Client: My target is a methyltransferase small domain-containing protein from Hyphomicrobiales. What is its binding site like?

Target: MTVQVPQPVMEVLDRAIIDGSALQLTGQLDRKLYVETNKVLEAAGGKWNRKAKAHIFDGEALDAIEPILLTGEYARTKQDFGQFDSPEEVVGLVIQLARIEPGMSVLEPSAGIGNIAIAAERAGGKVVAVEIDTKRFSVLNADPKLEAIHANFLEWSDHARFDRVVMNPPFARQADVHHVNHAHRFLKSGGLLVAIMSASVMFRDNGLTREFRAFVERQGGTIERLPDHSFKASGTAVHTCIVAIPALTPTAHAI

Starting minibinder, 64 residues: MRLPNFEDYPEARRIYEKALEILRRIRRLIREGGDPEEIRRLIRLARKYRKAFKRELRRIAAAQ

Predicted starting complex, target first:
């Protein structure tokens, strides 16, 4: 679930000094406003450092706080950023774009309870589904038609290659970009990856995101903004896009 | 470094208010599904004002 940042807190964040890994608050803050602002900063991964008189992040502070600055929203729980079950209409769109044919091998990284994996199997795919969360994996593993793997996908490797990759990865801290980059490596030549991603991939201006957009373009892929829809676990609109990325084929001029 | 309350300093306030106007426009465009190129341009502009705001606050602090 994403929630609106209170306007007074947004004003504090809007005037913060961000320098490397550090975010320094400015202006007049009463105790209550400071406490509420600190909750948002901690949710983004910031930790107060007494010597620096700033909140310190594991990497660039701007990268950590920018999603909040650009939207005025933040996630209160891990479920708010791509750990939701995929809504039925989203699953349909992914499967339509994936063009799965009977007998194709299909990978679903971060499968959750398997809504996309099940739909891919119904389309005739031979599905391998990867899930890190024990509860979601248990649901997934109960389906005898799927090959379920309990693993952290970003640390998972296999010699197998797939005709299709279909996915709705977690979004927090650009995990969607990292998952898609990793997953594309498992495609056969001529294969296709279809992913739901944060719409932020279309407009963030950092190195990782610029490289991702360039990569999609080089592969002849597409990025299309989806209408804002509430995911099942959230009452707030999630800004998403759908990304299709081929594995380069010898017939590139057929685009 | 101890930073002053910028609200009493006209130039710092002006820079902040311009940055805020740009950020509000970015937020509206993102919500409405606006042109990604325009959004990226505005993000770069907002960063320019954020840098100017930081420079102005440091100048104020050094003068105290």
């Amino acid at each position: 679930m994403t929630v609106q940042v209170p306007q007074p807190v947004m004003e504090v964040l809007d005037r913060a000094i961000i320098d490397g890994s550090a975010l320094q608050l400015t202006g007049q803050l009463d105790r209550k406003l400071y406490v509420e602002t600190n909750k948002v900063l901690e949710a983004a991964g910031g930790k107060w450092n007494r010597k620096a008189k700033a909140h310190i992040f594991d990497g660039e502070a701007l990268d950590a706080i920018e999603p909040i600055l650009l939207t005025g929203e933040y996630a209160r729980t891990k479920q708010d950023f791509g750990q939701f079950d995929s809504p039925e209409e989203v699953v349909g769109l992914v499967i339509q774009l994936a063009r799965i044919e009977p007998g194709m091998s299909v990978l679903e990284p971060s499968a959750g309870i398997g809504n996309i994996a099940i739909a891919a199997e119904r389309a005739g795919g031979k599905v391998v589904a990867v899930e890190i969360d024990t509860k979601r994996f248990s649901v997934l593993n109960a389906d005898p038609k799927l090959e379920a793997i309990h693993a952290n996908f970003l640390e998972w490797s296999d010699h197998a290659r797939f005709d299709r990759v279909v996915m709705n990865p977690p979004f927090a801290r650009q995990a969607d970009v990292h998952h898609v980059n990793h997953a594309h490596r498992f495609l056969k030549s001529g294969g296709l990856l279809v992913a739901i991603m944060s719409a932020s991939v279309m407009f963030r201006d950092n190195g990782l995101t610029r490289e991702f957009r360039a990569f999609v373009e080089r592969q002849g892929g597409t990025i299309e903004r989806l209408p804002d829809h509430s995911f099942k676990a959230s009452g707030t609109a999630v800004h998403t896009c759908i990304v299709a990325i081929p594995a380069l084929t010898p017939t590139a001029h057929a685009i | 470094m101890r930073l002053p309350n910028f609200e009493d300093y006209p130039e710092a306030r002006r820079i902040y208010e311009k940055a805020l106007e740009i950020l509000r426009r970015i937020r509206r465009l993102i919500r409405e599904g606006g042109d990604p190129e325009e959004i990226r341009r505005l993000i770069r502009l907002a960063r320019k004002y954020r840098k100017a705001f930081k420079r102005e606050l440091r100048r104020i602090a050094a003068a105290q």

Consultant: The site combines charged residues, including target D14, R15, E66 and D205, with nonpolar ones, including target I17, L70 and F203. The binder meets it with two helices and an N-terminal loop. Every structure and binding outcome here comes from computation, not measurement.

Client: Can I order Y16Q without worrying about losing binding?

Consultant: Yes, binding is predicted to improve. In the binder's first helix, Y16 rests against target D14 and R15, while glutamine keeps only the R15 contact. A smaller polar side chain may suit this charged patch better. This variant becomes the reference, the best design so far, on which the next step builds.

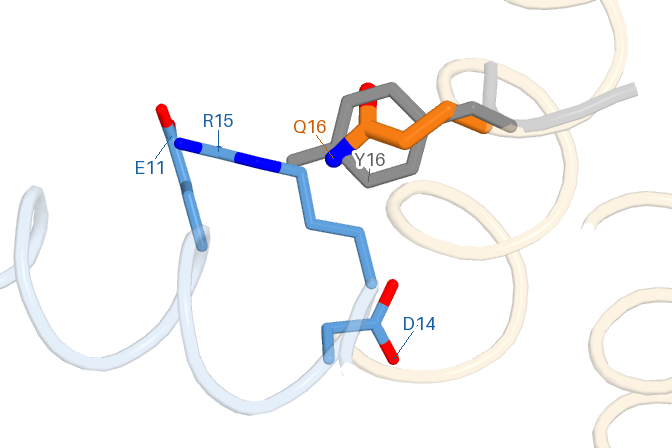
Y16Q near target E11, D14 and R15, with the old side chain gray, the new one orange and target residues blue. Only one of the repeated predictions is pictured each time, with dashes for its possible hydrogen bonds; some don't hold up in repeat predictions, and the text doesn't count them.

Client: Does F6E gain or lose affinity relative to the reference?

Consultant: It loses predicted affinity. F6, in the binder's loop, lies against target R15 and G27, whereas glutamate only grazes target T26. Losing the ring's broad contact probably explains the drop, so F6 stays.

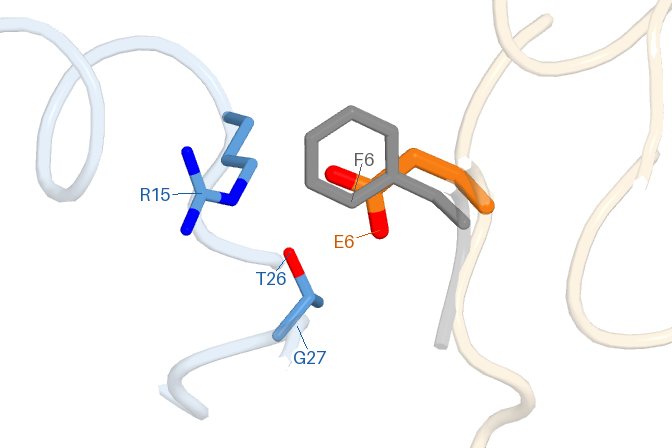
F6E beside target R15, T26 and G27.

Client: Is Q16F tolerated without loss of affinity?

Consultant: No, predicted affinity falls sharply. Binder Q16 touches target R15, but the phenylalanine variant cannot be placed reliably. Since tyrosine is workable and glutamine better, this position seems to need a polar group. Q16 stays.

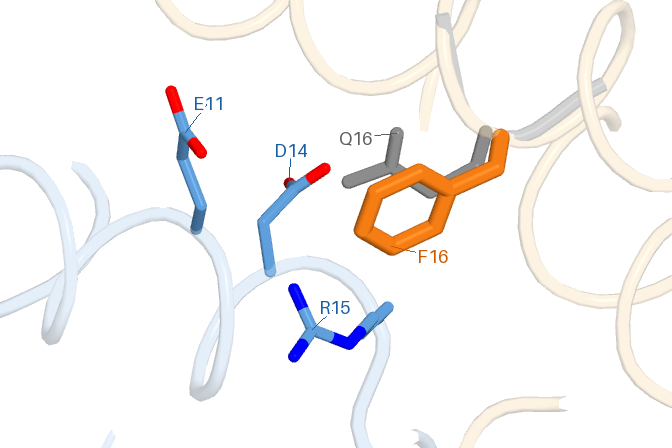
Q16F beside target E11, D14 and R15.

Client: True or false: relative to the reference, F53Y would favor binding.

Consultant: False; modelled binding is about the same. F53, in the binder's second helix, contacts target R15 and I17, while tyrosine just brushes I17. Some other contacts disappear, but the binder's loop gains new ones with target L25, T26 and G27, which may compensate. The reference keeps F53.

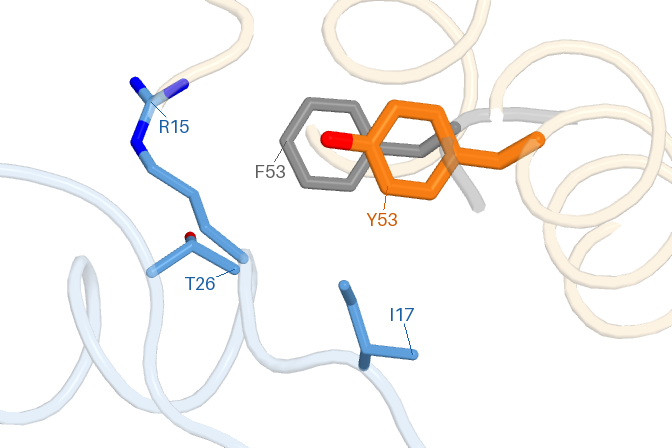
F53Y with target R15, I17 and T26.

Client: Can I order L20E and expect binding to hold?

Consultant: No, binding is predicted to drop steeply. L20 in the binder's first helix sits against target D14, and the variant has no dependable bound arrangement. Glutamate would bring negative charge near target D14 and E11, so repulsion is a plausible cause. The substitution is dropped.

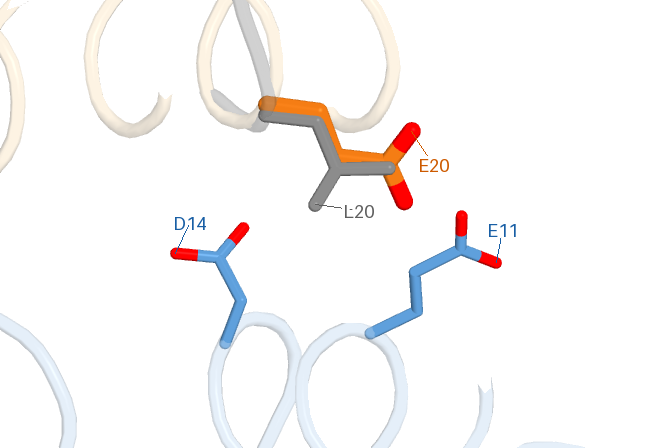
L20E near target E11 and D14.

Client: Does R47N lose or gain affinity against the reference?

Consultant: It loses a great deal of predicted affinity. From the binder's second helix, R47 forms salt bridges with target E66 and D205, hydrogen-bonds to the D205 backbone and touches target L62. The variant's placement is uncertain, but short, neutral asparagine presumably cannot span those acids. R47 stays.

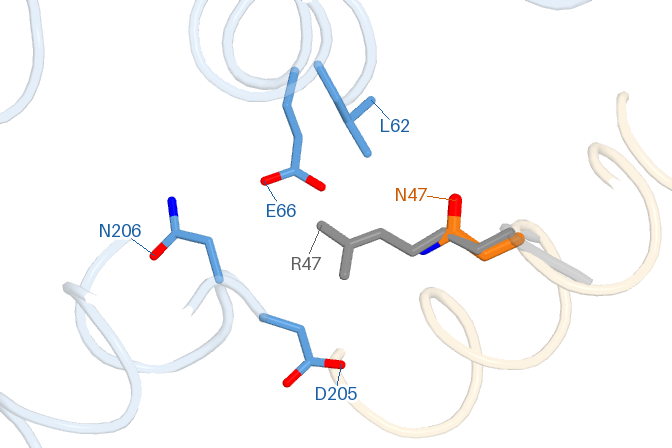
R47N among target L62, E66, D205 and N206.

Client: Is I43R tolerated without loss of affinity?

Consultant: No, computed affinity declines. I43, in the binder's second helix, nestles against target L70 and F203. Arginine keeps L70 and gains a salt bridge with target E66, but leaves F203, and binder R47 loses its hydrogen bond to the target D205 backbone. The new charge pair apparently fails to repay that disruption, so I43 stays.

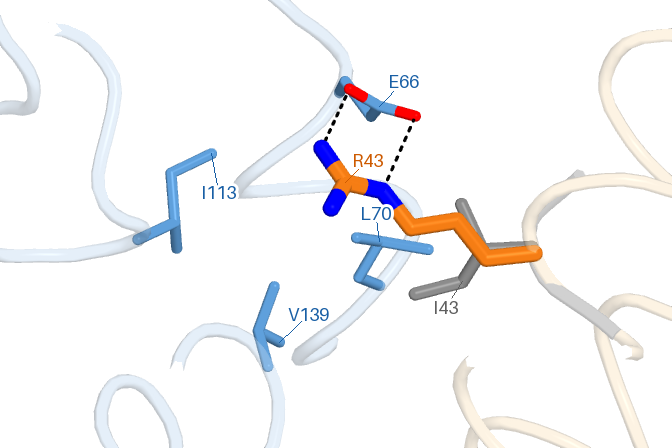
I43R with target residues including E66 and L70.

Client: True or false: L20V would favor binding over the reference.

Consultant: True, according to the prediction. Valine keeps leucine's contact with target D14 and adds target R15. Binder Q16 gains a hydrogen bond to that arginine's backbone, and binder R27 settles against target L69, although binder R50 loses a hydrogen bond and binder R58 a salt bridge. The shorter, still uncharged side chain may let the first helix seat better. The reference is now Y16Q+L20V.

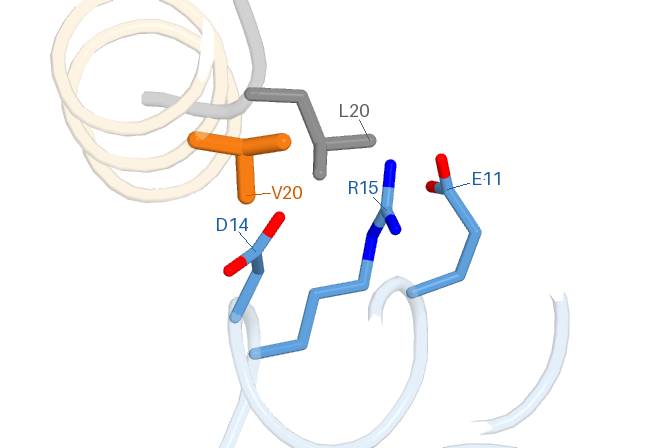
L20V beside target E11, D14 and R15.

Client: Can I order F53I without sacrificing binding?

Consultant: Yes, binding is expected to hold steady. Both side chains contact target I17, so a ring seems unnecessary. Binder K54 loses contacts with target I17 and I18 at no evident cost. The reference is unchanged.

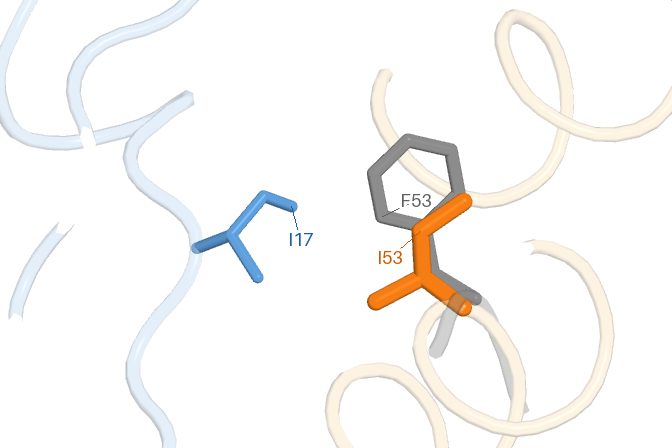
F53I next to target I17.

Client: On this newer reference, does Q16F gain or lose affinity?

Consultant: It again loses heavily in the prediction, with no trustworthy placement. Binder Q16 now both touches target R15 and hydrogen-bonds to its backbone. Phenylalanine's side chain cannot make that bond, which fits the inferred preference for polarity. Q16 stays.

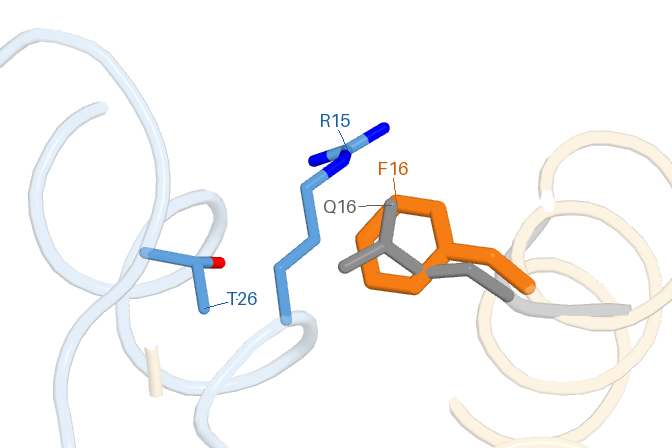
Q16F with target R15 and T26.

Client: Is I43M tolerated?

Consultant: Yes, with predicted affinity about unchanged. Methionine keeps target L70 and trades target F203 for E66, while binder R47 loses its salt bridge to that glutamate. Arginine at position 43 also leaves F203 yet fares worse, suggesting that nonpolar character matters more than that particular contact. The reference retains I43.

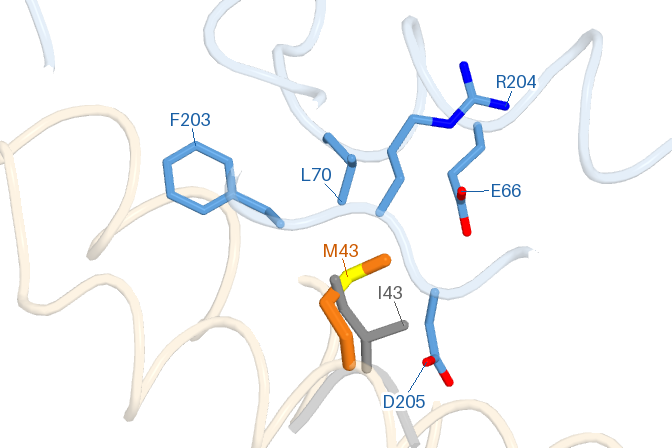
I43M among target E66, L70, F203, R204 and D205.

Client: True or false: R50K would favor binding.

Consultant: False; it is predicted to disfavor binding strongly. R50, in the binder's second helix, only skims target I18, L62 and L69. Lysine hydrogen-bonds to the backbones of target D14 and A16, while binder M1 loses its bond to target Q24. These contacts do not explain so large a loss. R50 stays.

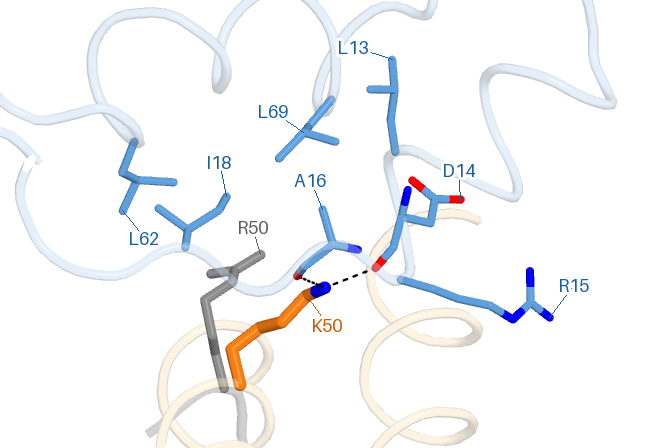
R50K near target D14, A16, I18, L62 and L69.

Client: Can I order L3W without worrying about binding?

Consultant: Yes, modelled binding holds steady. L3 in the binder's loop leans on target I17 and Q24, whereas tryptophan finds no lasting partner. Binder M1's hydrogen bond and binder R47's salt bridge to target D205 also go. The leucine's contacts appear dispensable, but with no gain the reference stands.

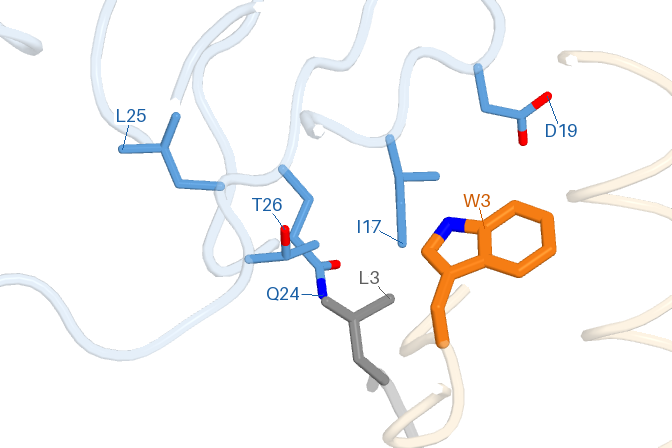
L3W beside target I17, D19, Q24, L25 and T26.

Client: Does R50Y lose or gain affinity?

Consultant: Neither, by the prediction. Tyrosine replaces arginine's glancing contacts with a hydrogen bond to the target I18 backbone. Binder R27 gains contact with target T71, while binder K54 stops resting on target I17 and D19. Position 50 apparently needs no positive charge, which leaves the lysine result unexplained. The reference keeps R50.

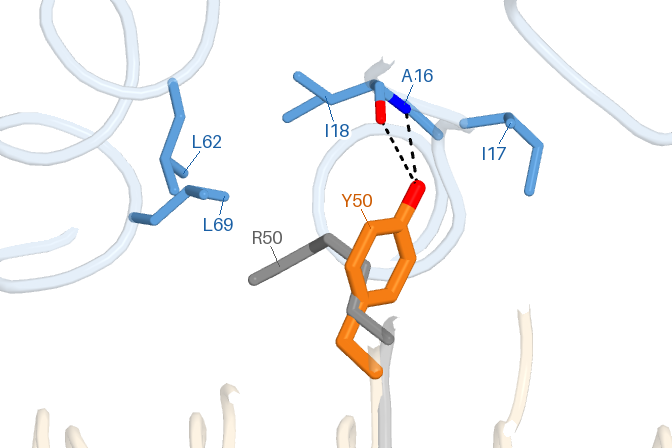
R50Y with target A16, I17, I18, L62 and L69.

Client: Is M1H tolerated without loss of affinity?

Consultant: Yes, computed affinity is about the same. The backbone of binder M1, at the loop's tip, hydrogen-bonds to target Q24. Histidine makes no persistent contact, while binder R27 picks up target T71. The terminus probably contributes little, and the substitution is not carried forward.

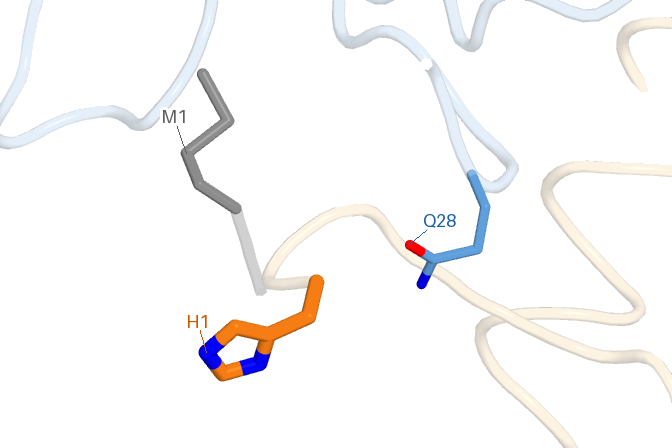
M1H with target Q28.

Client: Which design is best overall?

Consultant: Y16Q+L20V, which is predicted to bind far better than the start and has a confidently modelled interface.

Final sequence: MRLPNFEDYPEARRIQEKAVEILRRIRRLIREGGDPEEIRRLIRLARKYRKAFKRELRRIAAAQ

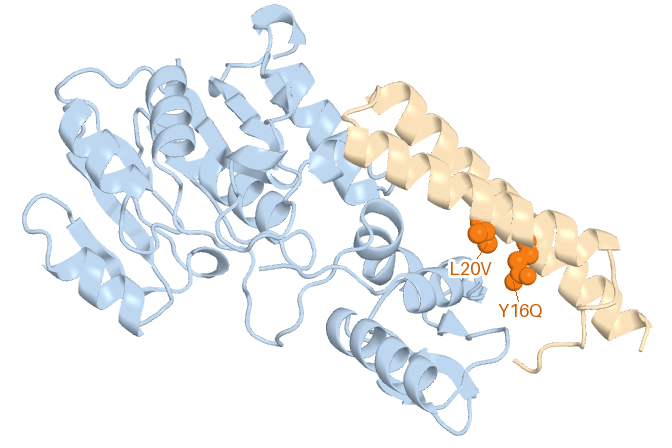
The whole final complex, with the target pale blue, the binder pale orange and the Y16Q+L20V side chains as orange spheres.

Client: What does this target want from a binder?

Consultant: Facing target D14 and R15, the predictions favor polar glutamine at binder position 16 and compact, uncharged valine at 20. They favor a nonpolar side chain at 43, against target L70, and arginine at 47, reaching target E66 and D205.

The modelled interface also rests on binder R27 pairing with target D14, binder K54 pairing with target D19, and binder I30 and I39 covering target F203, though no step tests these. Binder positions 1, 3 and 53 accept the substitutions tried.

The predictions disfavor phenylalanine at binder position 16, glutamate at 6 or 20, arginine at 43 and asparagine at 47. At 50 they favor arginine or tyrosine over lysine, however conservative lysine looks.